# An antibody Fv against archaeal ribosomal protein S24e

The starting design was an antibody Fv that lay across the β-strands of the archaeal 30S ribosomal protein S24e, gripping mainly through its light chain.

Target sequence: MEIIDRKDNPLLNRVEMRFVWNHEGKATPTRREMVEAAAKSEPNAKKELTYIKDVRTVFGKGRTEGIALIYSSAESASMEPSYVSARHKDLFEESPSESKESTE

Starting design: VH: DVQLKQSGSSLVQPSQSLSVTCTVSGFSLTDSNVHWVRQSPGKGLEWLGVIWGNGKTDYNAAFISRLSITKDNSKSQVFFKMNSLQARDTAIYYCARDIGTDHNISGMAYWGQGTSVTVSS VL: DIQVTQTPSSLSASLGGKVTITCKTSQDVGWFLAWYQHKPGKGPRLLIHYIDKLYPGIPSRFSGSGSGRDYSFSISNLEPEDIATYYCLQLSDDLTFGGGTKLEIK

Predicted structure:
């Protein structure tokens, strides 16, 4: 993932990124993969507070473009429209049985 | 200080070939994409092709049958060759460095001085 | 093949005025649209890339906007040095310049 424009938005408590992902010869990245890559590019970003929107894939070139929004808090993230939140629902939720197993 | 320096002006006979050398400094050809663009009096600016940092090329479909772009990374030189020139190919030819990555074209911000090419009858 | 239609082909405006140039593309080019200034005897100058991002050193009186297939470029507070030909460039799939706009200042 390459970040082509990065803007801090203090009024909405988020970082706004325009990005490009080159995947020539590979599958189009999933929403989860794009969320993970965007959060990784930003210090202290939480992937659970990262939203991908306006995704467009240029077929034949292996190129995907989009916007990443990285919120500083769950309260700020609640400002997202419901359709955006629905696309990101449960991407990174941990299974209750897995957390019980880690108590060994 | 990024620079692109081109070989000098050419007078070319019809049906002959044009060769232009672009010598670069201040950046590596392995990390940058270099384009060729011409400016003609009747058509303005036309993109001709690009050589990528990895050595792959993309050409304008109208020129692909007679155009070859190559480079020598160790000499910092890009070579442009166009065959079968006609009067309509009279133009100023530029090499230009892209400001994008080796995976992405973002715009040509650094340009050579131009090579004036006249195709005489 | 992405075709680019740039309008107008020429215009004349007063010092201190504002002009707007448009480019229409045959396909959605996403973020990949740039604007160039070209003066005789010089190489083209990158003004704007990614639709609306000023290249470093370019005055803020130059601006860009648009999406989909419709893109605009404006120069406000026109100065004598702005006499030039202006081109849009799509960079989404290969590269295609618009036909150019000659700007004269009266």
């Amino acid at each position: 993932m390459e970040i082509i424009d990065r803007k801090d938005n203090p009024l909405l408590n988020r970082v706004e990124m325009r990005f490009v992902w080159n995947h020539e010869g590979k599958a189009t990245p999933t929403r989860r993969e794009m969320v993970e890559a965007a959060a990784k590019s930003e210090p202290n970003a939480k992937k659970e507070l990262t939203y991908i929107k306006d995704v467009r894939t240029v077929f034949g070139k292996g190129r995907t473009e989009g916007i990443a929004l990285i919120y500083s808090s769950a309260e700020s993230a609640s400002m997202e429209p419901s359709y955006v939140s629905a696309r990101h629902k449960d991407l990174f939720e941990e299974s209750p049985s897995e957390s019980k197993e880690s108590t060994e | 200080d990024v620079q692109l320096k081109q070989s000098g002006s050419s007078l070319v006979q019809p049906s002959q070939s044009l060769s232009v050398t672009c010598t670069v400094s201040g950046f590596s050809l392995t990390d940058s994409n270099v384009h060729w663009v011409r400016q003609s009096p009747g058509k303005g600016l036309e993109w001709l092709g690009v050589i990528w940092g990895n050595g792959k090329t993309d050409y304008n479909a109208a020129f692909i049958s007679r155009l070859s772009i190559t480079k020598d990374n160790s000499k910092s030189q890009v070579f442009f060759k166009m065959n079968s020139l006609q009067a309509r190919d009279t133009a100023i030819y530029y090499c230009a460095r892209d400001i994008g990555t080796d995976h992405n074209i973002s715009g040509m911000a650094y340009w050579g001085q131009g090579t004036s090419v006249t195709v005489s009858s | 093949d992405i075709q680019v239609t740039q309008t107008p082909s020429s215009l004349s405006a007063s010092l201190g005025g504002k002009v707007t140039i448009t480019c229409k593309t045959s396909q959605d080019v996403g973020w990949f649209l740039a604007w160039y200034q070209h003066k005789p005897g010089k190489g083209p100058r990158l003004l704007i890339h990614y639709i609306d991002k000023l290249y470093p050193g370019i005055p803020s009186r130059f601006s860009g906007s648009g999406s989909g297939r419709d893109y605009s470029f404006s120069i406000s507070n026109l100065e004598p040095e702005d006499i030039a030909t202006y081109y849009c460039l799509q960079l989404s799939d290969d590269l295609t310049f618009g036909g150019g706009t000659k700007l004269e200042i009266k």

Numbering runs sequentially along each chain rather than by an antibody scheme. Binder residues are marked heavy or light, and unmarked residues belong to the target. All structures and binding effects here came from computation, not experiment.

Light Trp31, Phe32 and Tyr50 covered the strand surface around Ile4, Arg18, Val20 and Glu65. Light Asp52 formed a salt bridge with Arg18, light Asp93 and Asp94 paired with Lys61, and heavy His103 met Asn22. Each round altered the parent sequence, meaning the best design up to that point.

## The edges of the contact surface

Round 1 made heavy T101Y in CDR-H3, which was predicted to weaken binding greatly. Heavy Thr101 had only grazed Glu2, and with tyrosine no reliable pose emerged. The site may have lacked room for a ring.

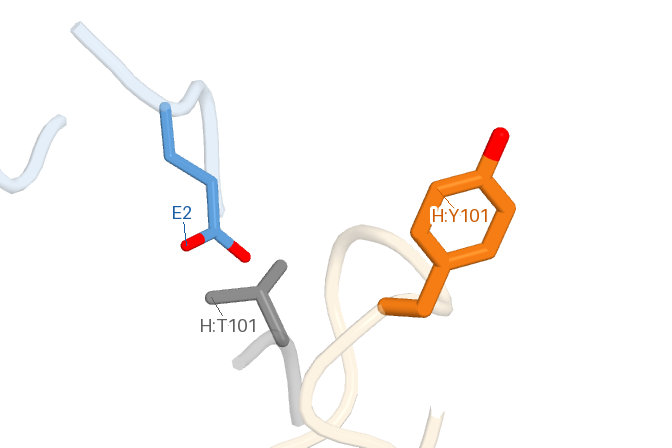
Heavy T101Y near Glu2, laid onto the parent's pose, with the old side chain gray, the new one orange and target residues blue. Only one of the repeated predictions is pictured each time, with dashes for its possible hydrogen bonds; some don't hold up in repeat predictions, and the text doesn't count them.

Light G30Y, in CDR-L1, gave a far poorer predicted binder in round 2. The glycine had brushed Arg56 and Glu65, whereas the variant could not be placed with confidence. Tyrosine may have crowded this close approach or restricted the loop's backbone.

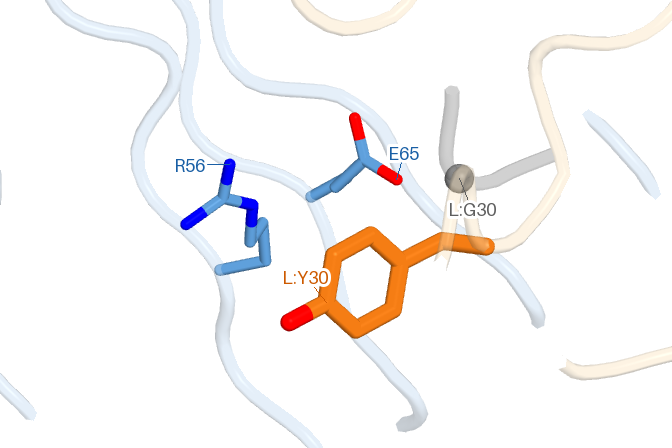
Light G30Y beside Arg56 and Glu65.

In round 3, light K53I in CDR-L2 was predicted to strengthen binding and was carried forward. The lysine had hydrogen-bonded to the backbone of Ile4; isoleucine packed against Ile4 and Asp5, suggesting that a compact nonpolar group suited this strand. Light Ile2 and Gln27 also gained contact with Phe59, while light Asp28 let go of Arg56.

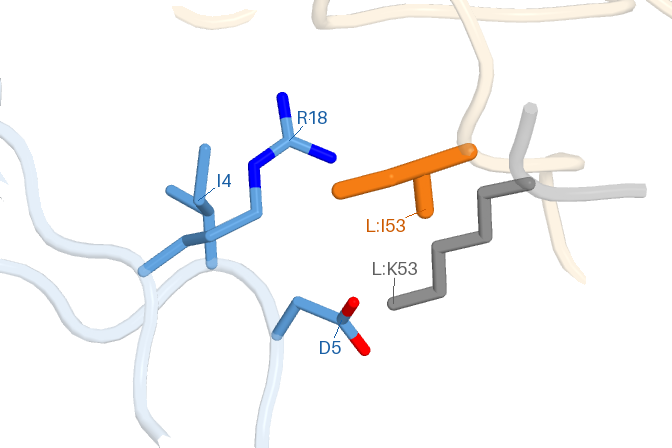
Light K53I with Ile4, Asp5 and Arg18.

## The strand face and its charged borders

Round 4 combined heavy K56S and D102V with light W31Y and I53L, and was expected to reduce affinity. Heavy position 56, in CDR-H2, lost its salt bridge to Glu24, while heavy position 102 made no lasting contact in either form. Light Tyr31 kept most of the tryptophan's contacts but lost Gly66, and light Leu53 traded Ile4 for Arg18. No single change could be blamed.

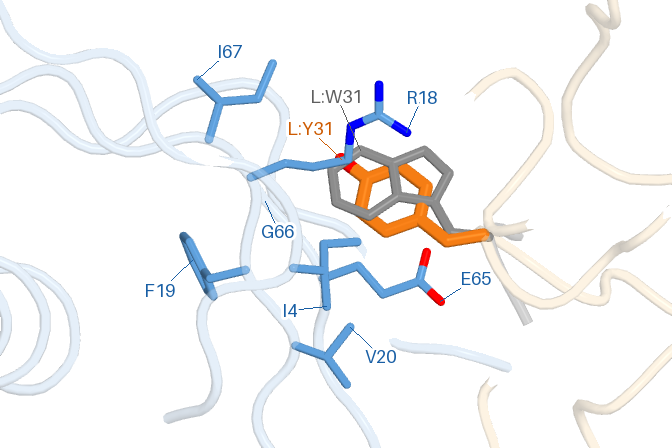
Light W31Y among Ile4, Arg18, Val20, Glu65 and Gly66.

With light W31F alone, in round 5, the design was predicted to bind more weakly. Phenylalanine preserved the packing on Ile4, Arg18, Glu65 and Gly66 and the backbone hydrogen bond to Glu65, so local contacts did not explain the decline. Elsewhere, the light chain gained hydrogen bonds to Arg56 but lost packing on Val58 and Phe59.

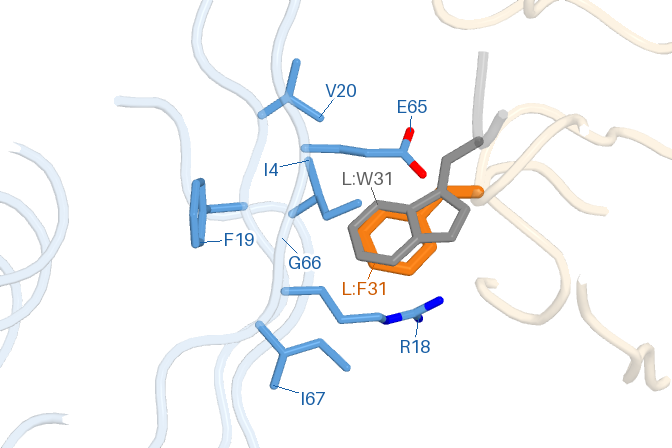
Light W31F among Ile4, Arg18, Val20, Glu65 and Gly66.

Round 6 introduced light S92D in CDR-L3, which was expected to hurt binding. The serine had hydrogen-bonded to the backbone of Phe59, whereas aspartate formed salt bridges with Arg56 and Arg63. The charges matched, but packing on Val58 and Phe59 again disappeared, perhaps outweighing the gain.

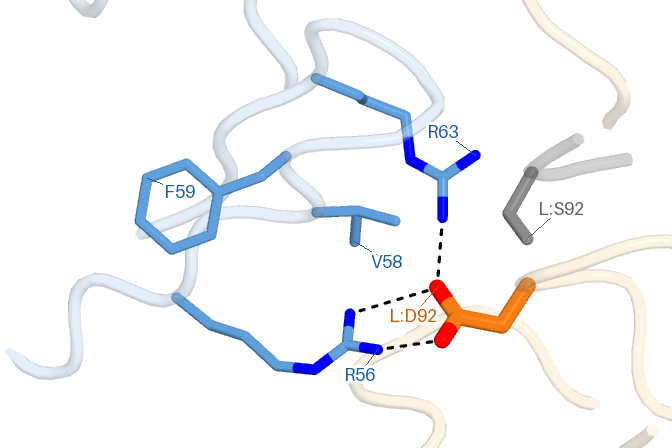
Light S92D with Arg56, Val58, Phe59 and Arg63.

Heavy K56G was predicted to weaken binding in round 7. Glycine offered nothing in place of the lysine's salt bridge to Glu24. Together with round 4, this suggested that a positive charge facing that acidic loop residue was useful.

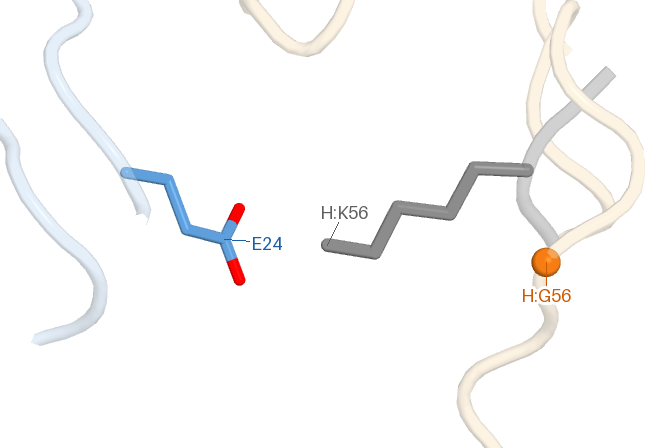
Heavy K56G opposite Glu24.

Round 8 joined heavy N33Q and H103Q to light W31F and S92D, giving a better predicted binder that became the parent sequence. Heavy position 33, in CDR-H1, had no steady contact before or after. Heavy Gln103 kept the backbone hydrogen bond to Asn22 and added packing there. Light Phe31 retained the tryptophan's contacts, and light Asp92 bridged Arg56 and Arg63, although it lay near the like-charged Glu65. Both light changes had been unfavorable alone, so context evidently mattered, and the credit belonged to the set.

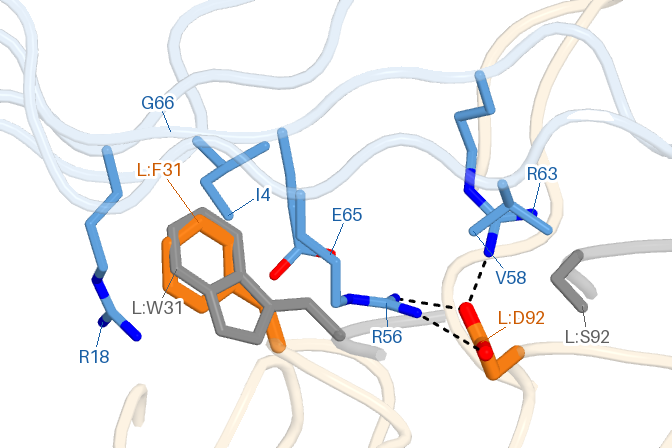
Light W31F and S92D with Ile4, Arg18, Arg56, Arg63 and Glu65.

In round 9, light D52N in CDR-L2 left predicted binding essentially unchanged and was not kept. The aspartate had paired with Arg18 while sitting close to the negative Asp5. Asparagine made a neutral hydrogen bond to Arg18, so lost attraction and relieved repulsion may have cancelled.

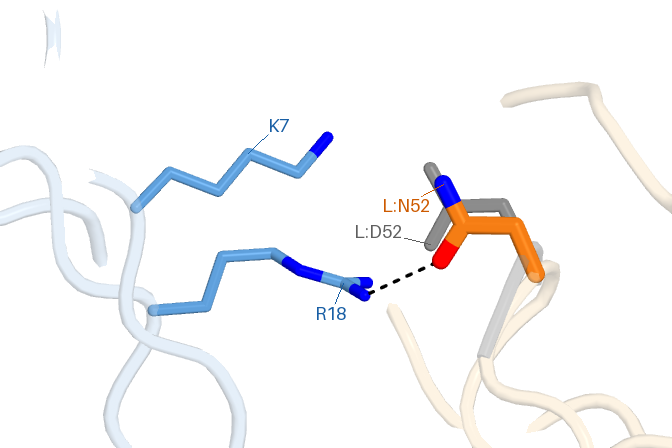
Light D52N near Lys7 and Arg18.

## CDR-H3 and the light-chain aromatics

Heavy T101F, in round 10, was expected to reduce affinity. The ring packed on Glu2, which threonine had scarcely reached, but heavy Gln103 lost its packing on Asn22. As with tyrosine, bulk here seemed to unsettle the loop's fit.

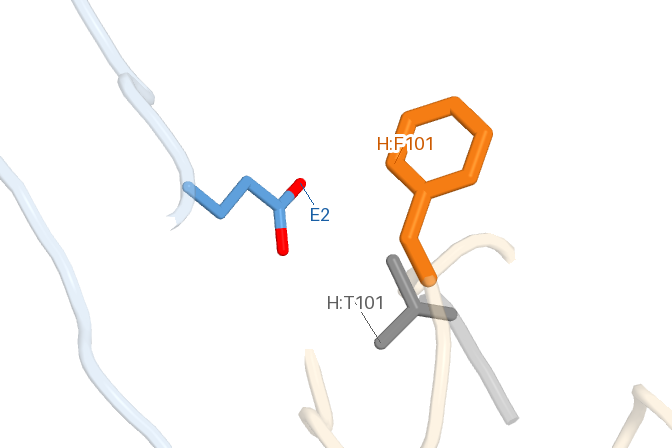
Heavy T101F beside Glu2.

Round 11 made light F32E in CDR-L1, and the design was predicted to bind far more weakly. The phenylalanine had rested on Val20 and Arg63; the variant had no dependable pose. Glutamate probably sacrificed nonpolar cover while bringing negative charge near Glu65.

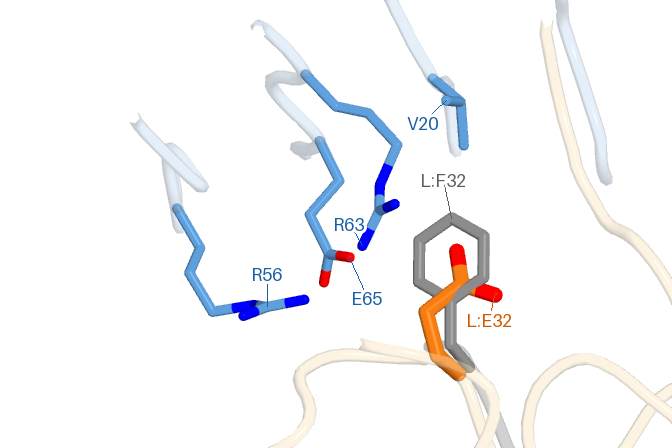
Light F32E, laid onto the parent's pose, with Val20, Arg56, Arg63 and Glu65.

Heavy T101S with light G30S, F31L and D92E yielded a far poorer predicted binder in round 12. No trustworthy pose was found. Besides altering marginal contacts, the set removed the ring over Ile4 and Arg18 and lengthened the acid serving Arg56 and Arg63, but these effects could not be separated.

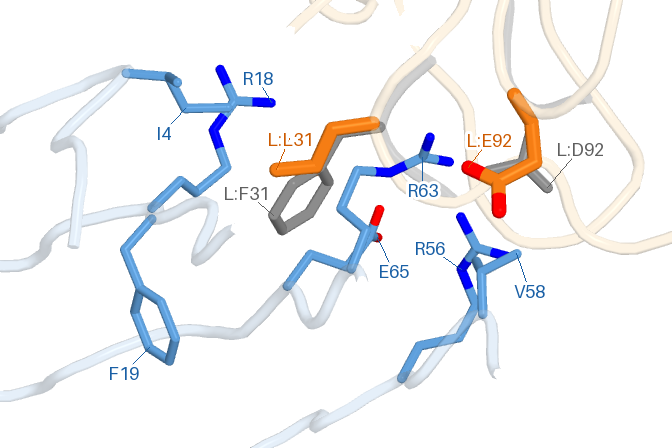
Light F31L and D92E, laid onto the parent's pose, with Ile4, Arg18, Arg56 and Arg63.

In round 13, heavy N104F in CDR-H3 was expected to enhance affinity, and it entered the parent sequence. The asparagine had only hydrogen-bonded to Glu2. Phenylalanine packed against Glu2, Val20, Trp21, Asn22 and Arg63, apparently filling space across neighboring strands and covering more of Val20.

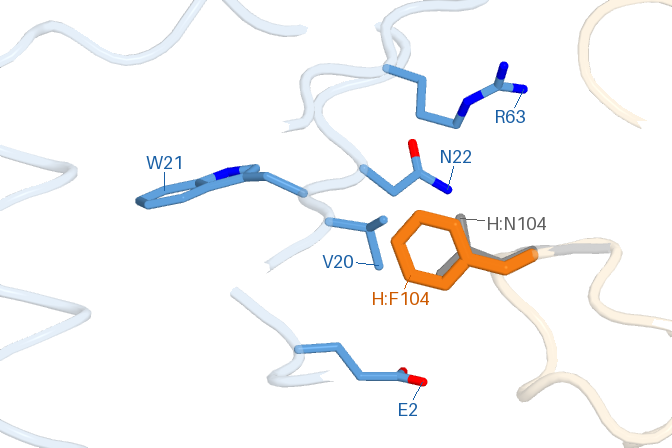
Heavy N104F with Glu2, Val20, Trp21, Asn22 and Arg63.

## The light-chain loops and their neighbors

Round 14 brought together light V29G, G30V, D52H and D93I, and was predicted to weaken binding severely. The changes altered CDR-L1 where it hydrogen-bonded to Arg56 and removed the acids paired with Arg18 and Lys61. The variant had no convincing pose, and the cause could not be narrowed to one change.

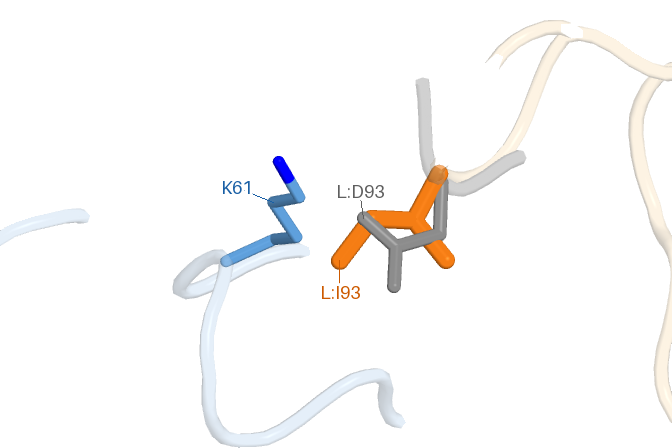
Light D93I, laid onto the parent's pose, beside Lys61.

Light I53F was expected to hurt binding greatly in round 15. The isoleucine had been packing on Asp5, and phenylalanine left the pose uncertain. A rigid ring was perhaps too large for this spot.

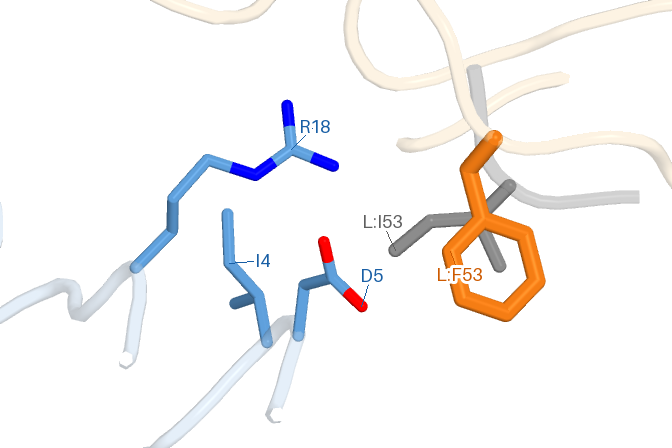
Light I53F with Ile4, Asp5 and Arg18.

In round 16, light I53Y gave a much poorer predicted binder. Tyrosine packed on Lys7 instead of Asp5, and the binder shifted, separating heavy Gln103 from Asn22 and heavy Phe104 from Trp21. Both aromatic variants thus pointed to a limit on size or shape, with consequences reaching the other chain.

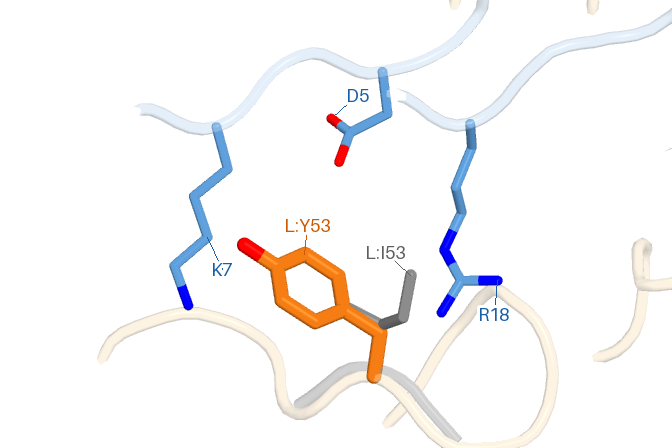
Light I53Y with Asp5, Lys7 and Arg18, the parent laid onto the new pose.

Round 17 combined heavy T101L and F104Y with light F31A and Y50F, and the result was predicted to bind much more weakly. No reliable pose remained. The set removed heavy Thr101's hydroxyl, by then hydrogen-bonded to Glu2, and added one to the closely packed heavy Phe104. It also stripped away the light Phe31 ring and altered light Tyr50 over Ile4. Losing the ring was a plausible cause, but was not tested alone.

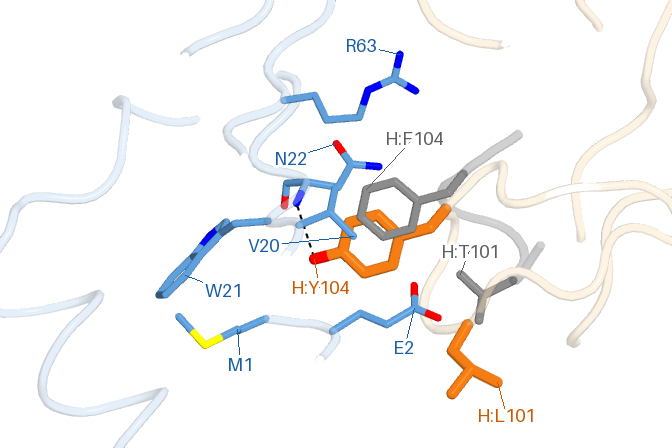
Heavy F104Y and T101L with Glu2, Val20, Trp21, Asn22 and Arg63.

Light D92W, in round 18, was expected to reduce affinity sharply. Tryptophan packed on Val58 and Arg63 but gave up the salt bridges to Arg56 and Arg63. Heavy Gln103 and light Val29 lost hydrogen bonds, and light Phe32 left Arg63, suggesting that the bulk displaced its neighbors.

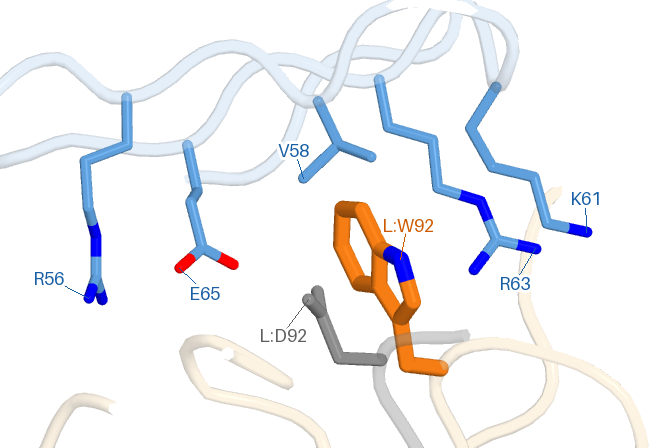
Light D92W with Arg56, Val58, Lys61, Arg63 and Glu65.

## What the target wants from a binder

The best design was that of round 13, carrying heavy N33Q, H103Q and N104F and light W31F, K53I and S92D. Its interface was modelled with confidence, and it was predicted to bind far more tightly than the start.

Final design: VH: DVQLKQSGSSLVQPSQSLSVTCTVSGFSLTDSQVHWVRQSPGKGLEWLGVIWGNGKTDYNAAFISRLSITKDNSKSQVFFKMNSLQARDTAIYYCARDIGTDQFISGMAYWGQGTSVTVSS VL: DIQVTQTPSSLSASLGGKVTITCKTSQDVGFFLAWYQHKPGKGPRLLIHYIDILYPGIPSRFSGSGSGRDYSFSISNLEPEDIATYYCLQLDDDLTFGGGTKLEIK

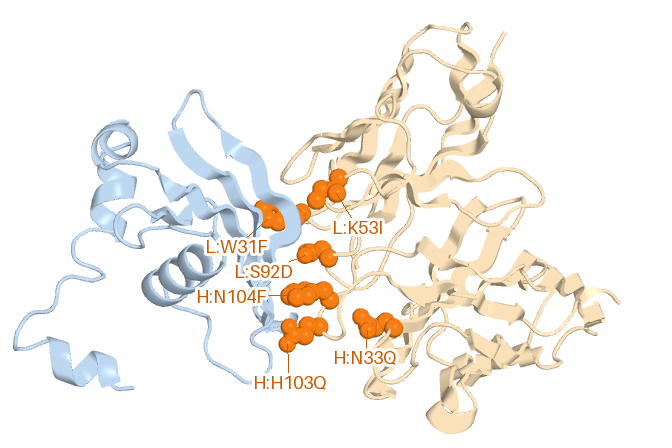
The final complex, with the target pale blue, the binder pale orange and side chains that differ from the start as orange spheres.

The predictions favored aromatic cover of the strand face, with light Phe31 and Tyr50 around Ile4 and Arg18, and light Phe32 and heavy Phe104 around Val20 and Arg63. Polar partners bordered this core: heavy Lys56 for Glu24, heavy Gln103 for Asn22, light Asp93 for Lys61, and aspartate or asparagine at light 52 for Arg18. Light Asp92 suited Arg56 and Arg63, although it and light Phe31 were favored only within a combination.

The margins called for compact residues, namely threonine at heavy 101, glycine at light 30 and isoleucine at light 53. The predictions argued against aromatic rings at those positions, tryptophan at light 92, an acid at light 32 and removal of the heavy Lys56 side chain.